User: The target is an archaeal Lrp/AsnC family transcriptional regulator, possibly a single domain of it, and the binder is a nanobody.

Target: MAFEDLTEFETRLFEWIRQSDFEEVPWKAARAAKAFKVSVEEVNEALAALTSKIPHNIYVHYEDGAIRISAER

Starting nanobody: QVQLVESGGGLVQAGGSLRLSCAASGFTSSFNYMAWFRRAPGKEREFVAAILLSIDYTFYTDSVKGRFTISRDHAKNTVSLQMNSLRPEDTAVYYCATRDDDTDYQYWGQGTRVTVSA

In silico complex, binder last:
Amino acid sequence: MAFEDLTEFETRLFEWIRQSDFEEVPWKAARAAKAFKVSVEEVNEALAALTSKIPHNIYVHYEDGAIRISAER
Amino acid sequence: QVQLVESGGGLVQAGGSLRLSCAASGFTSSFNYMAWFRRAPGKEREFVAAILLSIDYTFYTDSVKGRFTISRDHAKNTVSLQMNSLRPEDTAVYYCATRDDDTDYQYWGQGTRVTVSA
Repeated sequence: MAFEDLTEFETRLFEWIRQSDFEEVPWKAARAAKAFKVSVEEVNEALAALTSKIPHNIYVHYEDGAIRISAER
Repeated sequence: QVQLVESGGGLVQAGGSLRLSCAASGFTSSFNYMAWFRRAPGKEREFVAAILLSIDYTFYTDSVKGRFTISRDHAKNTVSLQMNSLRPEDTAVYYCATRDDDTDYQYWGQGTRVTVSA
């Protein structure tokens, strides 16, 4: 199952996105990096993994020069 | 110092194809988006397509969806715009641009001219 393929960090990032209103503000990897005390590269790798492993549960759109992200179970 | 150089523009008949390239140098890891904009004669510059480099997500303005494809070549540090089924209204100077998460697009190429004849 695609959700079963997530690492612990990927699962935490997914839930953090799902519980947030990042649809309304531009996505900044640095915010997640600060929240989880990881590097921006680790956040970017995890986000790429989420979009690959659970593509139907991550919604990404481009608006005003940046992406907005939402997530749903 | 970030430098962007576009190439591949030219004159083409409607229905034809062109491939634009943007060669980038002086990049740091903080620049996360690469985009194509265009400016038609007498009009304001408008967004065409973007790629978010960290996750390889691509975005297009509605009028080019299905006809244009943005892609990147990691080995050559280039971003390309494949333009198919060209229409006279695609006639413009096409600009490559880049930004990070914190600022708007701030580095721009000089542009490459695309003319689509009826």

Where is the binding site?

Expert: The modelled site spans a target helix carrying Asn44, Leu47, Ala48 and Thr51, strands carrying Val60, His61, Tyr62 and Ile67, and loops around Lys28 and Gly65. Numbering runs sequentially along each chain, without an antibody scheme. Every structure here, like every gain, loss or tie, is a computational estimate rather than a measurement.

User: Is the D101W variant an improvement over the starting design?

Expert: No, it's predicted to be on par, so the start remains the incumbent. Asp101 in CDR3 rests against target Lys28 and hydrogen bonds to the Ala29 backbone. Tryptophan only grazes that loop, and the pose shifts. The binder's Tyr33 and Ala50 lose contacts while its Phe37 reaches target Tyr62, perhaps compensating.

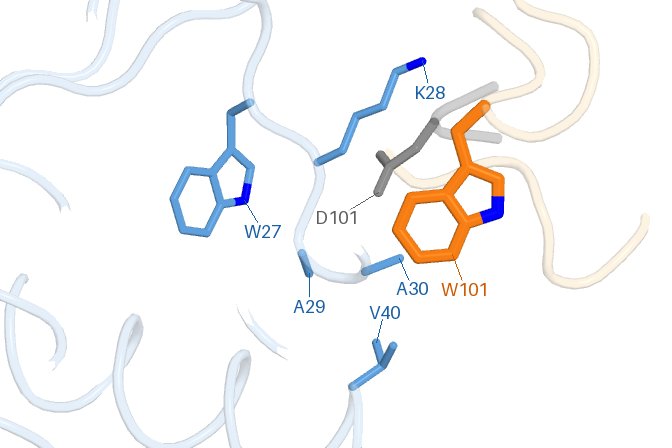
D101W near target Lys28, Ala29 and Ala30, with the old side chain gray, the new one orange and target residues blue. The close-ups each come from a single predicted structure, whose polar contacts are dashed; the text follows the consensus of the predictions, so the two can differ.

User: Does Y57F reduce the binder's affinity?

Expert: Yes, it reduces predicted affinity. Tyr57 in CDR2 lies against target Thr51 and Val60, and the phenylalanine variant cannot be placed reliably. Only the hydroxyl is removed, so it seems to matter, though the contacts don't show why.

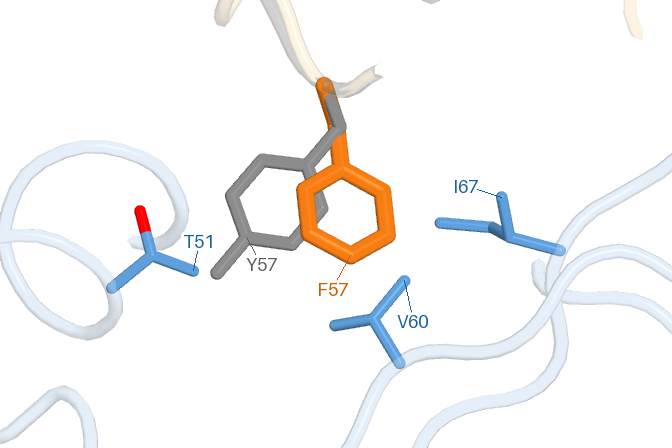
Y57F overlaid on the earlier pose, beside target Thr51, Val60 and Ile67.

User: Determine whether binding rises after Y33H.

Expert: No, predicted binding falls. Tyr33 in CDR1 touches target Tyr62 and Ala66 and hydrogen bonds to the Ile67 backbone. With histidine the pose is uncertain; the shorter side chain may not span that distance.

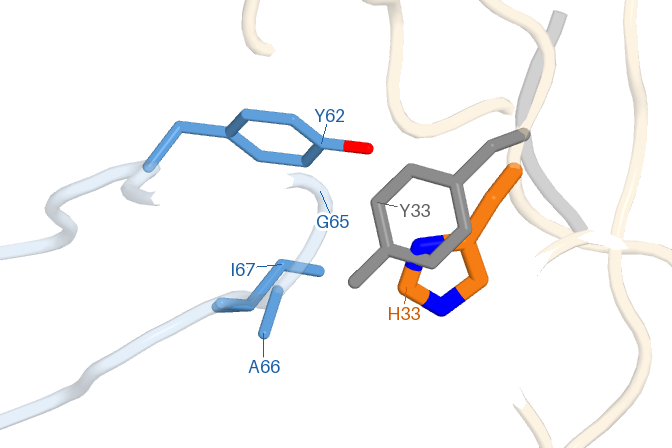
Y33H with target Tyr62, Ala66 and Ile67.

User: Is I55W an improvement over the incumbent?

Expert: No, it's computed to be about level, and isn't kept. Both side chains at this CDR2 position meet Leu47 and Ala48 on the target helix, so tryptophan's extra bulk finds no new partner.

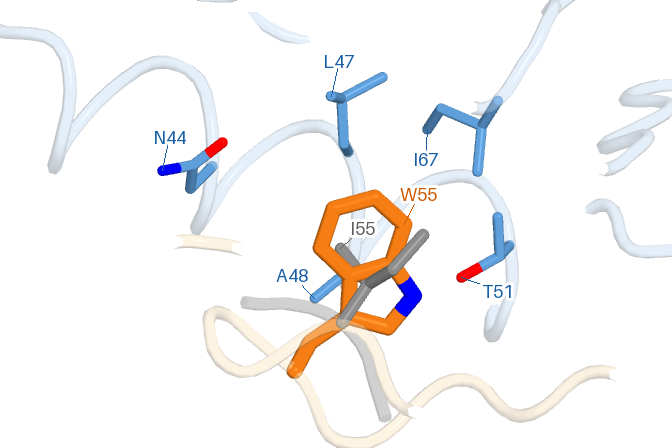
I55W with target Asn44, Leu47 and Ala48.

User: Does F59L reduce affinity?

Expert: No, it raises predicted affinity, and this variant becomes the incumbent. Leucine in CDR2 keeps phenylalanine's contacts with target Val60, His61, Tyr62 and Ile67. Around it, binder Phe37 replaces Ala50 against target Tyr62, and binder Ile55 reaches target Asn44. Binder Tyr33 leaves target Ala66 and moves its hydrogen bond from the Ile67 backbone to that of Gly65. A smaller hydrophobic side chain may let the surrounding surface settle better.

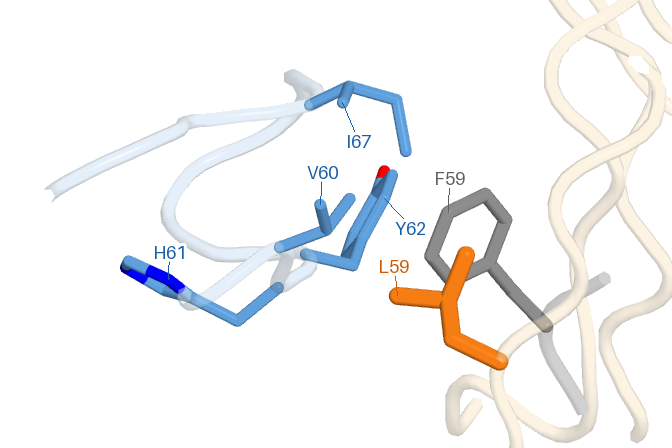
F59L with target Val60, His61, Tyr62 and Ile67.

User: Determine whether binding rises after Y57D.

Expert: No, it falls steeply in the prediction, and no dependable pose emerges. Aspartate removes the ring covering target Thr51 and Val60, and probably brings a charge to a surface poorly suited to it.

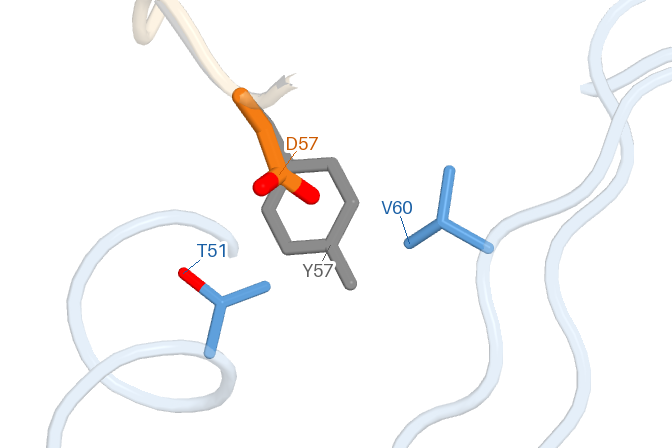
Y57D overlaid on the earlier pose, beside target Thr51 and Val60.

User: Is L52P an improvement?

Expert: No, it's a large predicted setback. Leu52 in CDR2 makes a hydrophobic contact with target Ile67, while the proline variant has no convincing placement. Proline restricts the backbone and lacks an amide hydrogen, so it may distort CDR2 as well as remove packing.

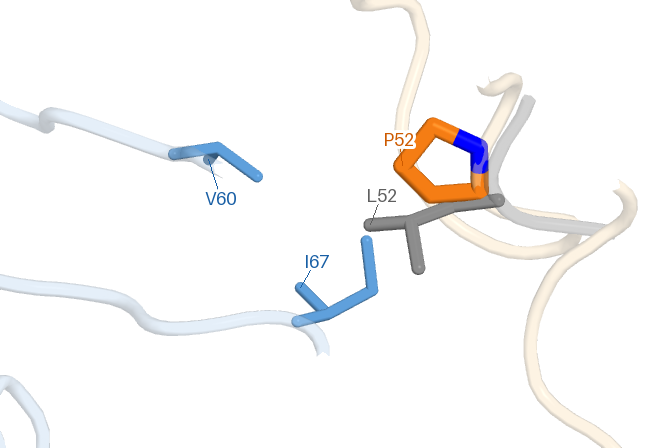
L52P with target Val60 and Ile67.

User: Does Y105K reduce affinity?

Expert: No, expected affinity stays about the same, and the incumbent stands. Tyr105 in CDR3 hydrogen bonds to target Tyr62 in the starting design, but has no lasting contact in the incumbent. Neither does lysine, which probably explains the tolerance.

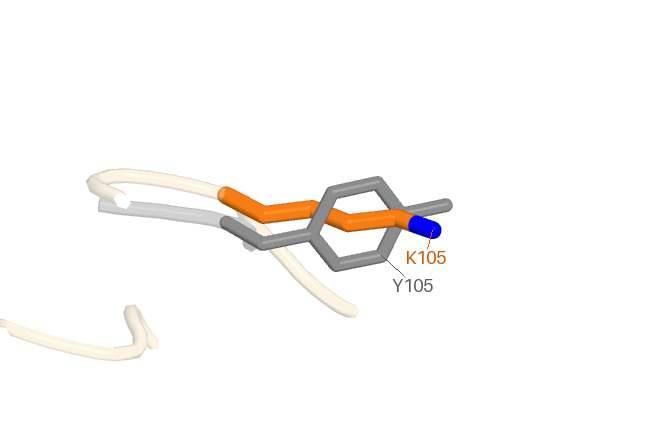
Y105K, with no target residue close enough to draw.

User: Determine whether binding rises after I55V.

Expert: No, modelled binding falls. Isoleucine touches target Asn44, Leu47 and Ala48, whereas valine meets Glu45 and Ala48. Binder Leu59 also loses target Ile67. Valine seems too short to reach the helix's hydrophobic Leu47.

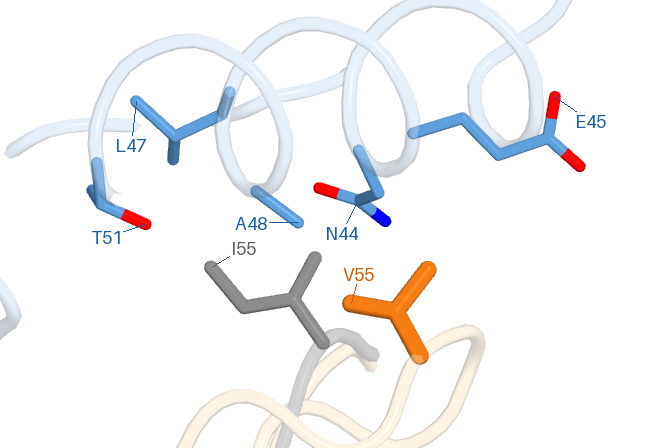
I55V with target Asn44, Glu45, Leu47 and Ala48.

User: Is S54A an improvement over the incumbent?

Expert: Yes, a predicted improvement, making S54A/F59L the incumbent. Serine and alanine at this CDR2 position both sit against target Asn44, and binder Tyr33 actually loses its contacts with target Tyr62 and Gly65. The contacts don't explain the gain, though alanine might avoid the cost of partly burying a hydroxyl.

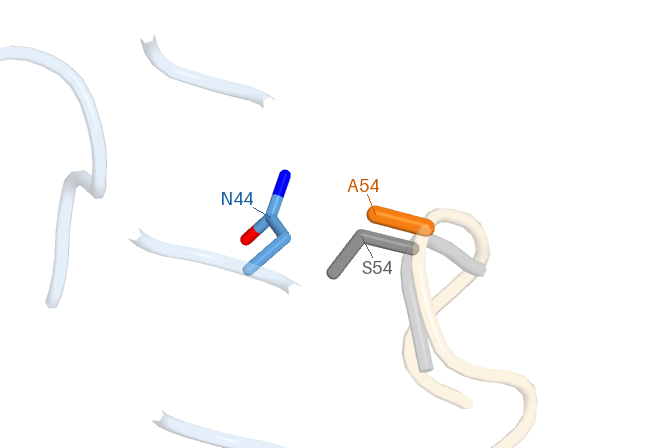
S54A beside target Asn44.

User: Does L59K reduce affinity?

Expert: Yes, predicted affinity drops sharply. The binder's Leu59 now rests on target Val60, His61 and Ile67, and lysine leaves the pose unresolved. Burying a charge on that largely nonpolar patch is likely to be costly.

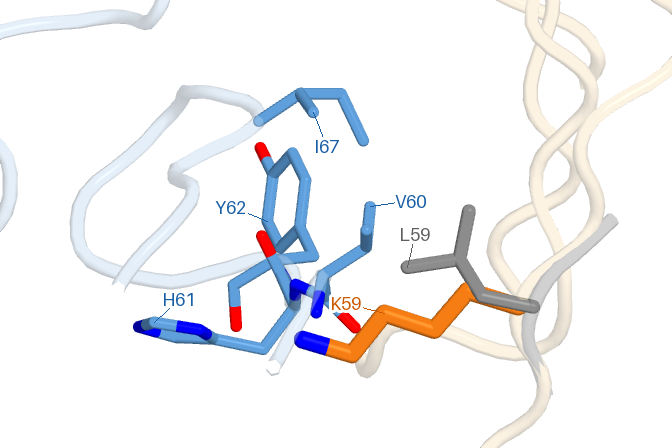
L59K overlaid on the earlier pose, beside target Val60, His61, Tyr62 and Ile67.

User: Determine whether binding rises after A50L.

Expert: No, computed binding falls. Ala50 in CDR2 only brushes target Ile67, while leucine presses on both Tyr62 and Ile67. Binder Tyr33 and Arg99 gain contacts with target Gly65, but binder Leu59 loses Ile67. The added bulk may crowd a well-placed neighbour, so more contact need not mean a better fit.

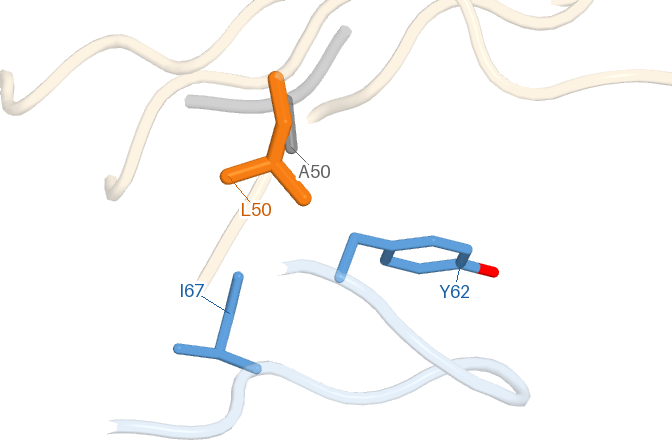
A50L with target Tyr62 and Ile67.

User: Is L59W an improvement?

Expert: No, it's predicted to be far worse. Tryptophan keeps target Ile67 but trades Val60 and His61 for Tyr62, and the pose shifts. Binder Ile55 and Tyr57 find new contacts on the strands, while framework Phe37 and Phe47 both lose target Tyr62. The large ring appears to push the framework off its partner.

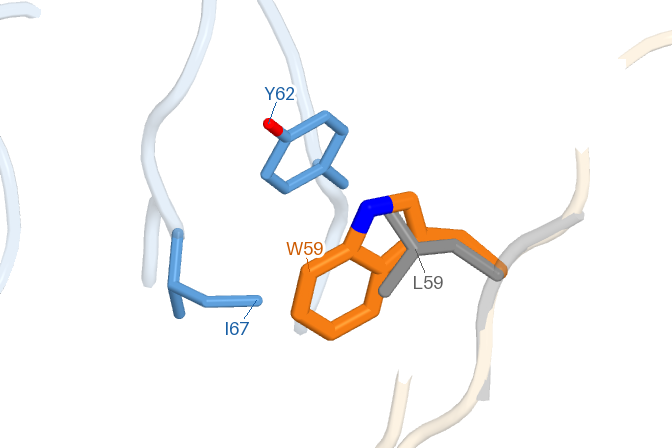
L59W beside target Tyr62 and Ile67, with the old binder overlaid on the new pose.

User: Does L59F, restoring the original residue, reduce affinity?

Expert: Yes, it greatly reduces predicted affinity. Phenylalanine touches target Tyr62 in place of His61, and binder Tyr33 regains its starting contacts. However, binder Phe37 loses target Tyr62, binder Ile55 loses Asn44 on the helix, and binder Asp101 loses a backbone hydrogen bond to target Lys28. This step again suggests that leucine lets its neighbours seat better.

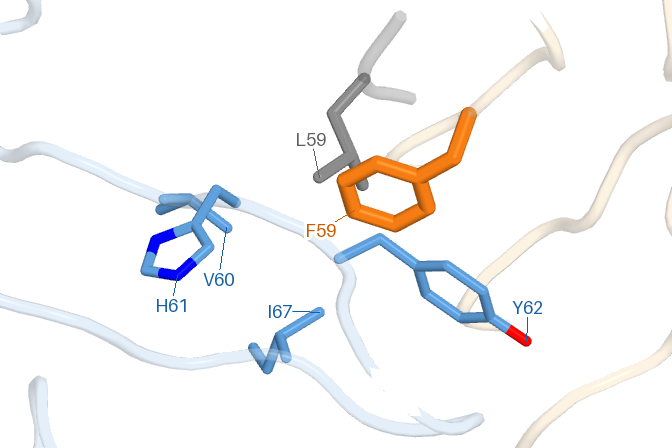
L59F with target Val60, His61, Tyr62 and Ile67.

User: Determine whether binding rises after L52D.

Expert: No, it's expected to fall heavily, with no trustworthy pose. A carboxylate is a poor replacement for leucine against target Ile67. Together with the proline result, this suggests that the position needs leucine-like packing.

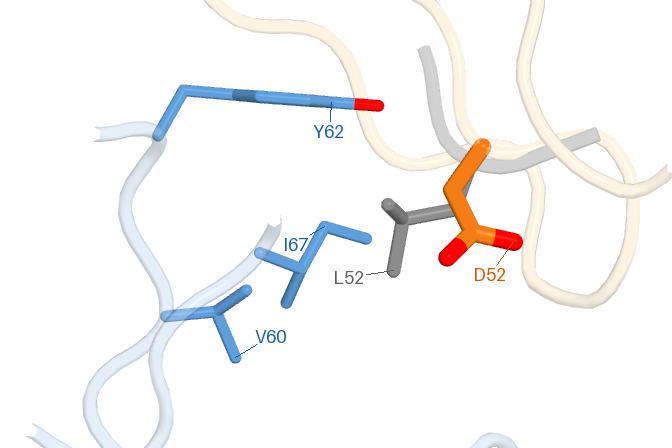
L52D with target Val60, Tyr62 and Ile67.

User: Is I55F an improvement over the incumbent?

Expert: Yes, predicted binding improves, and the substitution joins the incumbent. Phenylalanine gives up target Asn44 but keeps Leu47 and Ala48. Its ring may cover them more snugly, though the contacts alone don't establish that. Size isn't the whole story, since tryptophan only ties in the starting background.

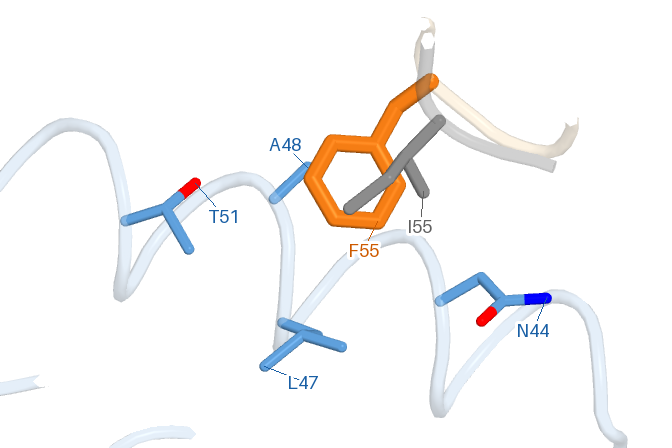
I55F with target Asn44, Leu47, Ala48 and Thr51.

User: With Phe55 in the binder, does L59F reduce affinity?

Expert: Yes, the predicted loss is again large. Leucine still sits on target Val60, His61 and Ile67, and this time the variant cannot be placed with confidence. The new ring on the helix apparently does nothing to accommodate one on the strands.

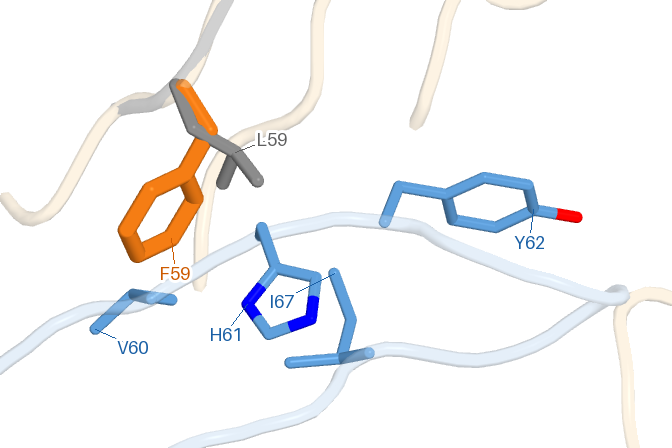
L59F overlaid on the earlier pose, beside target Val60, His61, Tyr62 and Ile67.

User: Determine whether binding rises after R99L.

Expert: No, modelled binding falls. Arg99 in CDR3 hydrogen bonds to the backbone of target Gly65. Leucine's shorter, nonpolar side chain cannot do so and finds no consistent contact, which probably accounts for the loss.

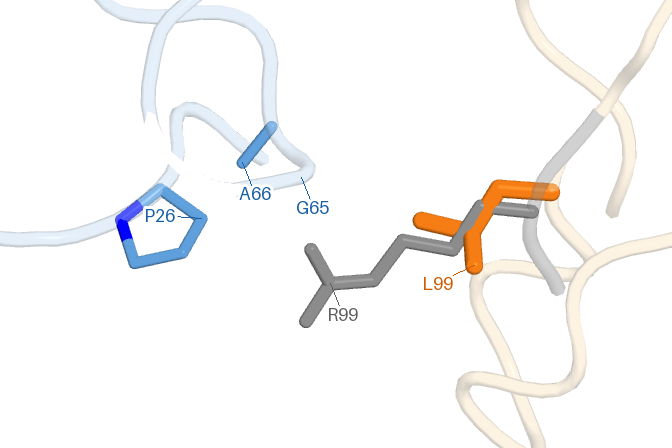
R99L with target Pro26, Gly65 and Ala66.

User: Which design is best overall?

Expert: S54A/I55F/F59L, with all its substitutions in CDR2. It is predicted to bind far better than the start, and its interface is modelled with confidence.

Final nanobody: QVQLVESGGGLVQAGGSLRLSCAASGFTSSFNYMAWFRRAPGKEREFVAAILLAFDYTLYTDSVKGRFTISRDHAKNTVSLQMNSLRPEDTAVYYCATRDDDTDYQYWGQGTRVTVSA

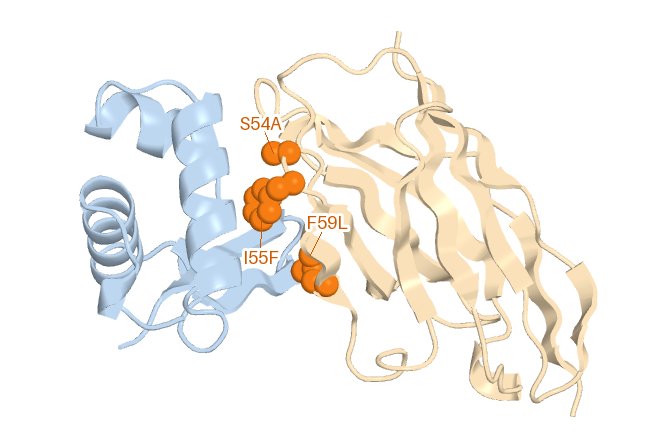
The final complex, with the target pale blue, the binder pale orange and the S54A/I55F/F59L side chains as orange spheres.

User: What does this target want from a binder?

Expert: The predictions favor a closely fitted, mostly hydrophobic CDR2. On the strands, they favor binder Leu59 against target Val60, His61 and Ile67, with binder Leu52 also on Ile67. Along the helix, they favor a small Ala54 by target Asn44, an aromatic Phe55 over target Leu47 and Ala48, and Tyr57, hydroxyl included, bridging target Thr51 and Val60.

Around that core, framework Phe37 and Phe47 meet target Tyr62, binder Tyr33 rests on target Ile67, and binder Arg99 bonds to the target's Gly65 backbone. Target Lys28 takes a backbone hydrogen bond from binder Asp101 and a salt bridge from Asp104, although no step tests Asp104 or those framework rings.

In the binder, the predictions argue against aspartate at 52 or 57, proline at 52, lysine or aromatic bulk at 59, leucine at 50, valine at 55, and shortening Tyr33, Tyr57 or Arg99.